Designing a minibinder for a polymerase beta nucleotidyltransferase domain

The starting design is a 67-residue minibinder with a helix and three strands. Its third strand lies along the first strand of the target, a polymerase beta nucleotidyltransferase domain-containing protein from Spirochaetaceae.

Target sequence: MARILIDEKSWIKLTGIFEKLYPKSLIWAYGSRIDGTAHSGSDLDLAIVDYGQDDRDYMGLKKAIQESNIPFLIDIFELDKLPDSFQQEIKRSYAVLYNGKVQRNLGVP

Starting design: MSEKEKKAREKAEKEYRKIIEELIKEGEIEPDVELVPALRDENGRFTFHFKAKKNGKPIIIIIHSEN

Modelled complex:
């Protein structure tokens, strides 16, 4: 079972960016933070699975994350633009960081 | 909720309880852990979020069920 441990202050900053810019997006985390070996300074590797809207301002999103003063490196990539083998690797082991669409079976907006 | 979904949720809950218990045992988190409402992704899997503390500092734990 994949898991993420992240300080609450950074979590609020990061999810706040997605809520403001891409409120219906689906964002996955992968890499060291999901295998339970991460610490507060570990890199956070993110994949944009779905922007949730037609506008795709990848560089604007990266800039917003970089300017957030989160005290560790966040690498974010568009899933569908990664090599196929890497996409399949991520699909085998990820955790949902943010889902602004269907978040509950019974509570779907 | 279907019987299949109910069993999947029960399995996922057993799994996250083990993870939380291990994190507490290993000293990675303090025992006072708060579950926030469970979420499903587009594939019908469950995501569980927890508010916890590590060495007195607030953290978020996100556990995603793989089935």
């Amino acid at each position: 079972m994949a898991r993420i441990l992240i300080d609450e202050k950074s979590w609020i900053k990061l999810t706040g960016i997605f809520e403001k810019l891409y409120p219906k997006s689906l964002i996955w985390a992968y890499g060291s933070r999901i295998d339970g070996t991460a610490h507060s300074g570990s890199d956070l590797d993110l994949a944009i699975v779905d922007y949730g809207q037609d506008d795709r301002d990848y560089m604007g999103l990266k800039k917003a994350i970089q300017e957030s003063n989160i005290p560790f490196l966040i690498d974010i990539f568009e899933l569908d633009k990664l090599p196929d083998s890497f996409q399949q690797e991520i699909k085998r082991s990820y955790a949902v960081l943010y889902n602004g669409k269907v978040q509950r079976n019974l509570g779907v907006p | 909720m279907s019987e299949k979904e109910k069993k999947a949720r029960e399995k996922a809950e057993k799994e996250y309880r083990k993870i939380i218990e291990e994190l507490i045992k290993e000293g990675e988190i303090e025992p006072d852990v708060e579950l926030v409402p469970a979420l499903r992704d587009e594939n019908g899997r469950f995501t569980f979020h927890f508010k916890a503390k590590k060495n007195g500092k607030p953290i978020i734990i996100i556990i995603h069920s793989e089935n």

Binder P58, I60, I62 and H64 form backbone hydrogen bonds with target E8, I6, I4 and A2, respectively, while the binder's helix rests against target M1. All structures and binding effects here are computed predictions, not measurements. Each round mutates the baseline, the best design so far.

Problem 1. What does Y16R do in the binder's helix?

Solution. It is expected to reduce affinity. Tyrosine only grazes target M1, yet with arginine the complex cannot be modelled reliably. The ring may support the binder's own fold.

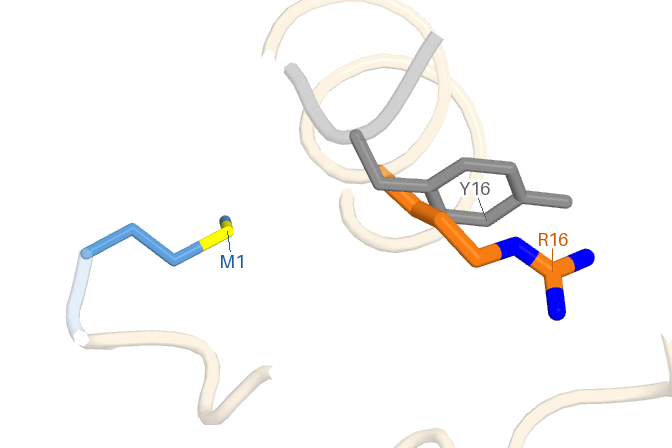
Y16R near target M1, with the old side chain gray, the new one orange and target residues blue. Only one of the repeated predictions is pictured each time, with dashes for its possible hydrogen bonds; some don't hold up in repeat predictions, and the text doesn't count them.

Problem 2. What follows from K51G in the second strand?

Solution. Predicted affinity falls. Lysine brushes target E8, and the glycine variant has no dependable placement. Glycine removes a positive charge near that acid and may also loosen the strand.

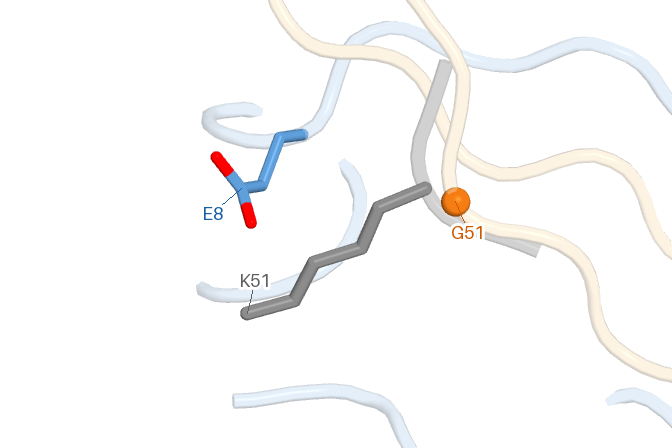
K51G beside target E8.

Problem 3. How does K51R+I62H, in the second and third strands, fare?

Solution. The pair is expected to reduce affinity sharply. Binder I62 sits against target I4 and W11, a hydrophobic patch that polar histidine may suit poorly. Arginine keeps the charge near target E8, but the new arrangement is uncertain and neither mutation is isolated.

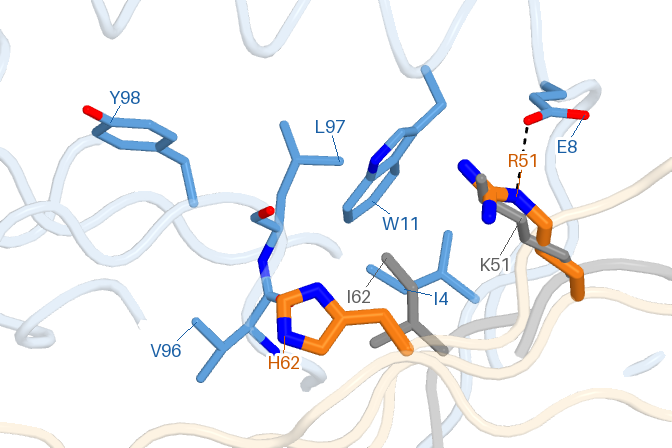
K51R+I62H with target I4, E8 and W11.

Problem 4. What about P58S+I59P, early in the third strand?

Solution. Lower affinity is expected. Binder P58 bonds to target E8 and I59 touches target I6 and D7, whereas the variant finds no convincing fit. Shifting the proline along could distort the paired strand.

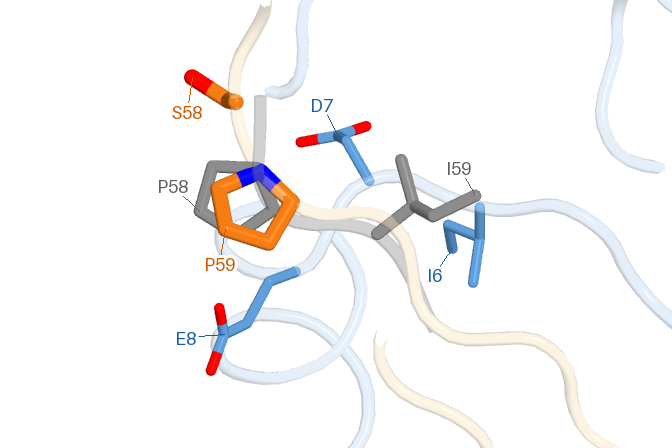
P58S+I59P along target I6, D7 and E8.

Problem 5. Does L39M in the first strand change anything?

Solution. Expected affinity stays about level. Leucine skims target R104, while methionine leans on target V102, apparently an even trade. The baseline stands.

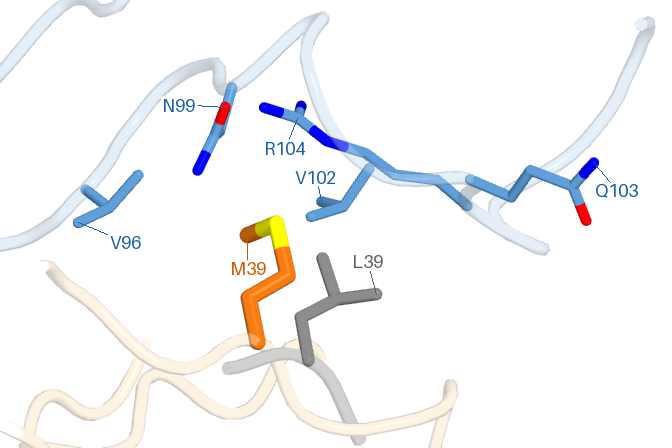
L39M near target V102, Q103 and R104.

Problem 6. What happens with I19T in the helix?

Solution. Little change in affinity is predicted, and the mutation is not kept. Isoleucine rests on target M1, but the smaller threonine only brushes target M1 and R3. A new contact between binder L23 and target R3 may compensate.

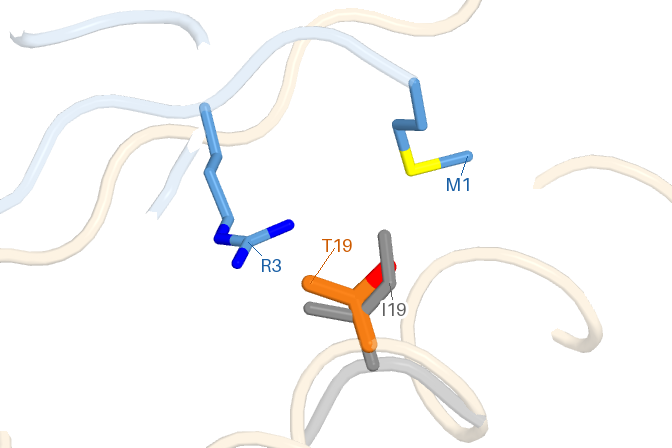
I19T beside target M1 and R3.

Problem 7. How does A38V+I62K, in the first and third strands, compare?

Solution. A large loss of affinity is expected. Binder A38 hardly reaches target R104, while I62 covers target I4 and W11. The variant cannot be placed with confidence. Burying lysine's charge is a plausible cause, though valine may contribute.

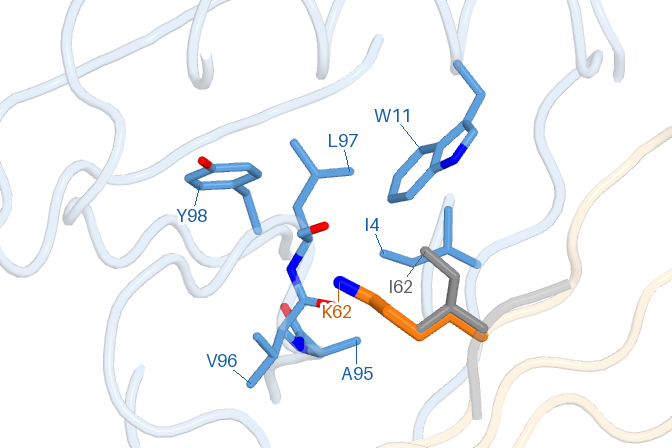
I62K near target I4 and W11, with the variant laid onto the earlier design's pose.

Problem 8. What comes of E5D+L39K, in the helix and first strand?

Solution. Predicted affinity is essentially unchanged. Neither acid at binder position 5 holds a steady contact, and lysine gives up only a faint touch on target R104. Binder L23 picks up target L5, but the starting design remains the baseline.

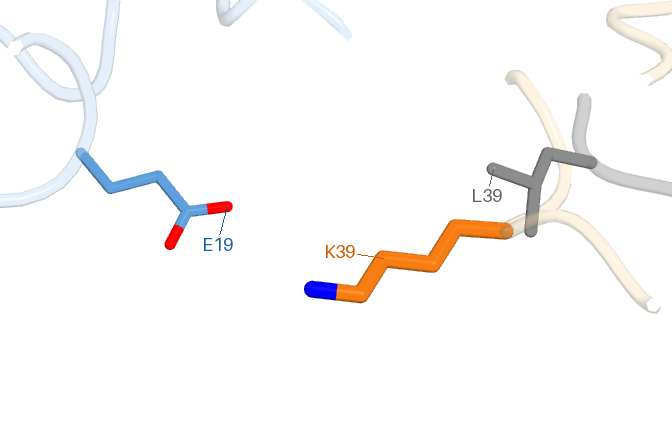
L39K with target E19, the old binder laid onto the new pose.

Problem 9. What is the effect of R9Y+P37Q, also in the helix and first strand?

Solution. The pair is expected to enhance affinity greatly and becomes the baseline. Neither original residue holds a steady contact. Now Y9 lies against target L106, and Q37 lightly touches target N105 and V108. Binder E5 gains a salt bridge with target R104, while binder L23 and L35 meet target L5 and V108, respectively. The ring may give the target's tail a hydrophobic resting place, and losing proline may ease strand pairing, but the contributions cannot be separated.

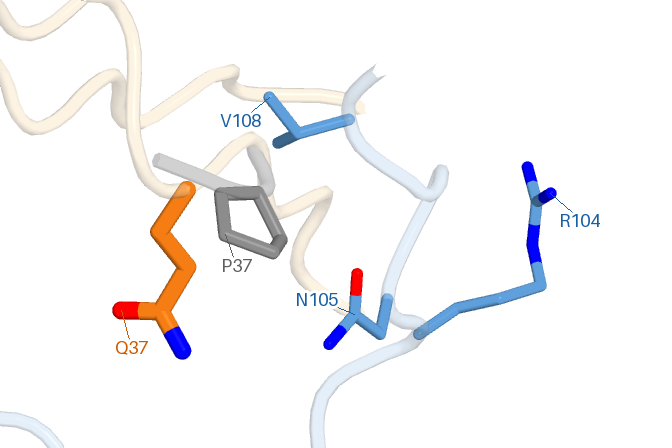
P37Q near target R104, N105 and V108.

Problem 10. How does R40G+E66D, in the first strand and end loop, affect this baseline?

Solution. It is expected to reduce affinity. Glycine keeps the backbone bond to target R104 and removes a nearby like charge, but loses arginine's contact with target L106. Aspartate drops faint contacts with target A2 and Y94. Binder T47 gains target V96 as binder L39 loses target Q103. The lost packing may outweigh the charge relief.

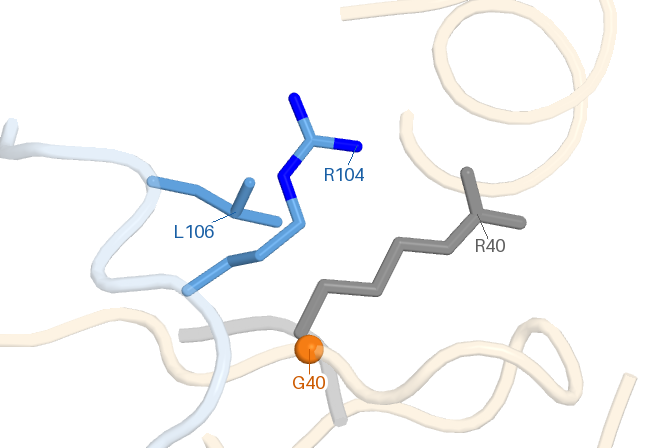
R40G beside target R104 and L106.

Problem 11. What does I62H do alone in the third strand?

Solution. Modelled affinity drops. Histidine retains the backbone bond to target I4 and the contact with target W11, but no longer nestles against I4. Binder I59 also loses target L5. This supports a need for hydrophobic bulk at position 62.

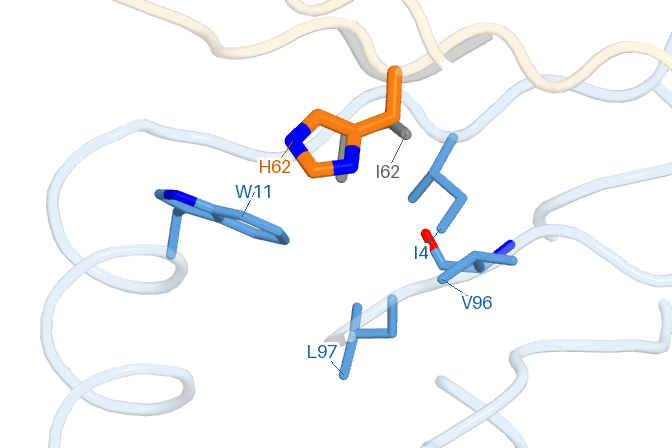
I62H with target I4 and W11.

Problem 12. What results from Y16F in the helix?

Solution. This is expected to reduce affinity substantially. Phenylalanine meets target M1 more fully, and binder K51 gains target E8. However, binder L23 loses target L5, L39 loses target Q103, and A38 loses its backbone bond to target L106. The contacts do not explain why removing a hydroxyl reaches so far.

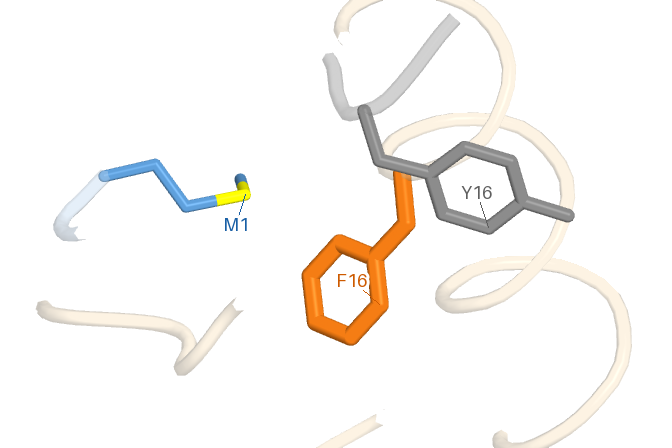
Y16F beside target M1.

Problem 13. How does R40L in the first strand fare?

Solution. It is expected to enhance affinity and joins the baseline. Leucine keeps the backbone bond to target R104 and lies against both R104 and target L106, which the binder's own M1 now touches too. It probably helps by removing repulsion from R104 while still supplying a hydrophobic surface.

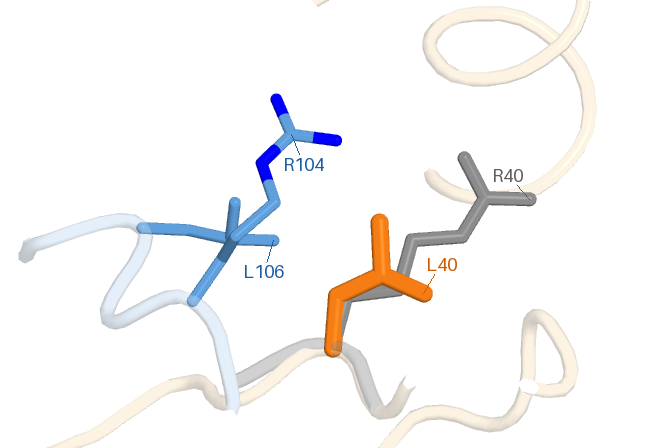
R40L against target R104 and L106.

Problem 14. What follows from L40S+I63A, in the first and third strands?

Solution. Predicted affinity falls steeply. Serine only grazes target R104, losing the backbone bond and the contact with target L106, which binder M1 also leaves. Alanine gives up target M1 and merely brushes target A2 and R3. Both mutations remove hydrophobic bulk, so either could be responsible.

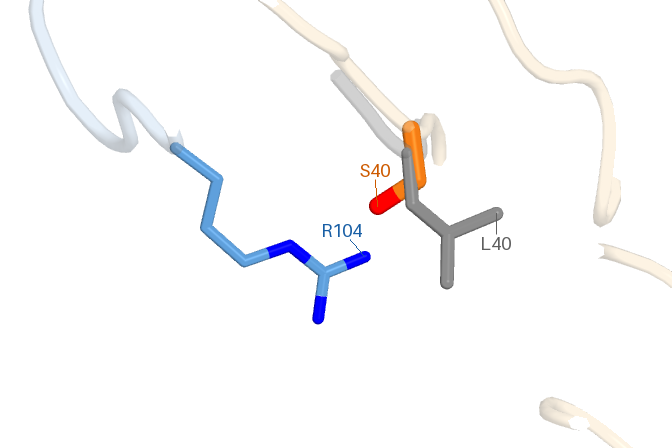
L40S near target R104, with the old binder laid onto the new pose.

Problem 15. What does I19M+L23W do in the helix?

Solution. Much weaker binding is predicted. Methionine keeps target M1 but loses target R3, and tryptophan moves from target L5 to R3. Along the target's tail, binder Q37 settles against N105, binder A38 bonds to G107, and binder L39 trades Q103 for V102. The bulky ring may push the partners out of alignment, though it is not tested alone.

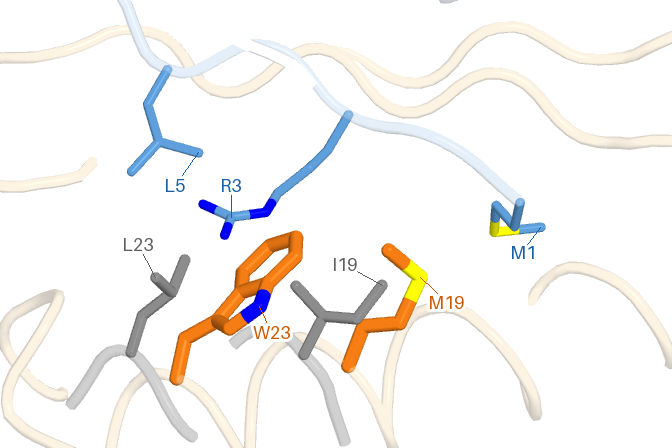
I19M+L23W with target M1, R3 and L5.

Problem 16. What about H64E, at the end of the third strand?

Solution. The expected effect is reduced affinity. Glutamate keeps the backbone bond to target A2 and contacts with target A95 and V96, but loses target Y94. It adds a hydrogen bond to the V96 backbone, and binder K51 forms a salt bridge with target E8. These gains apparently fail to replace histidine's ring against the tyrosine.

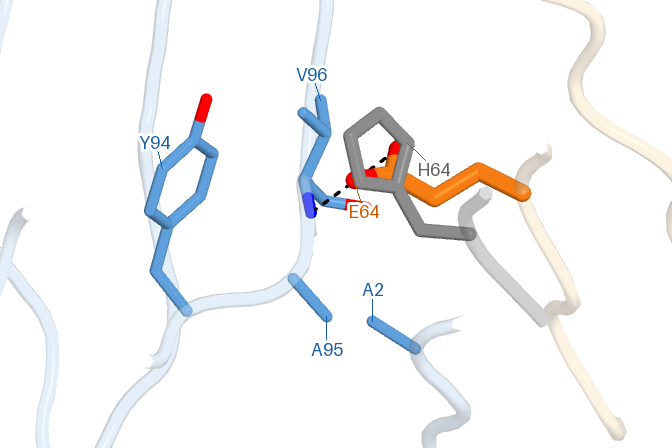
H64E among target A2, Y94, A95 and V96.

Problem 17. How does L23Y+L35Q, in the helix and first strand, compare?

Solution. Affinity is predicted to decline. Tyrosine keeps target L5 and adds a hydrogen bond to target R3, glutamine still touches target V108, and binder K51 forms a salt bridge with target E8. The contacts do not explain the loss, although glutamine may suit valine less well than leucine does.

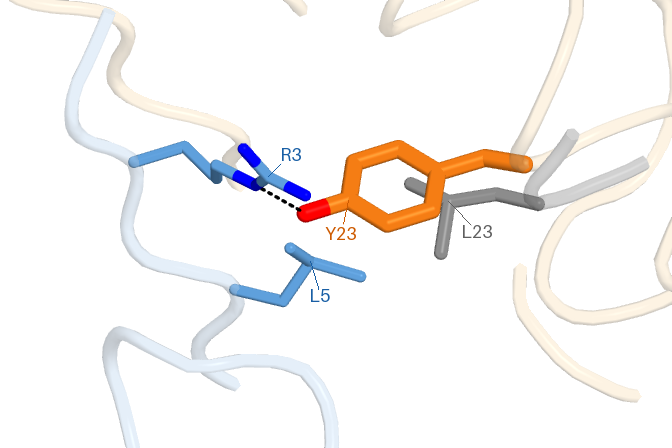
L23Y beside target R3 and L5.

The best design is the baseline from round 13, carrying R9Y+P37Q+R40L. It has a confidently modelled interface and is expected to bind far better than the start.

Final design: MSEKEKKAYEKAEKEYRKIIEELIKEGEIEPDVELVQALLDENGRFTFHFKAKKNGKPIIIIIHSEN

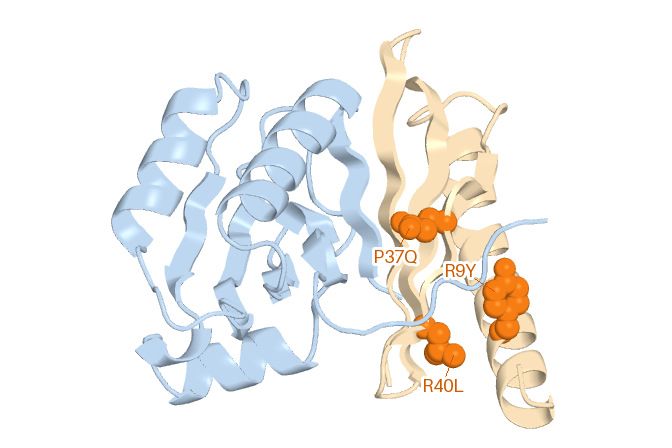
The final complex, with the target pale blue, the binder pale orange and side chains that differ from the start as orange spheres.

The predictions favor a binder that holds both ends of this target. At the target's first strand, they favor unbroken backbone pairing through binder positions 58 to 64, with hydrophobic I60 and I62 against target W11 and a histidine at 64 against target Y94. Binder I19 and I63 cover target M1, and L23 meets target L5. At the target's tail, they favor backbone bonds from binder positions 38 and 40, an aromatic Y9 and a nonpolar L40 around target L106, and an acidic E5 opposite target R104. Q37 accompanies Y9, and tyrosine is preferred at 16 despite its slight contact.

The predictions argue against polar or charged residues at binder position 62, a positive charge at 40 and glycine at 51. Less certainly, since these come in pairs, they discourage proline at 59, very small side chains at 40 and 63, and large rings at 23. Extra hydrogen bonds or salt bridges do not by themselves ensure better predicted binding.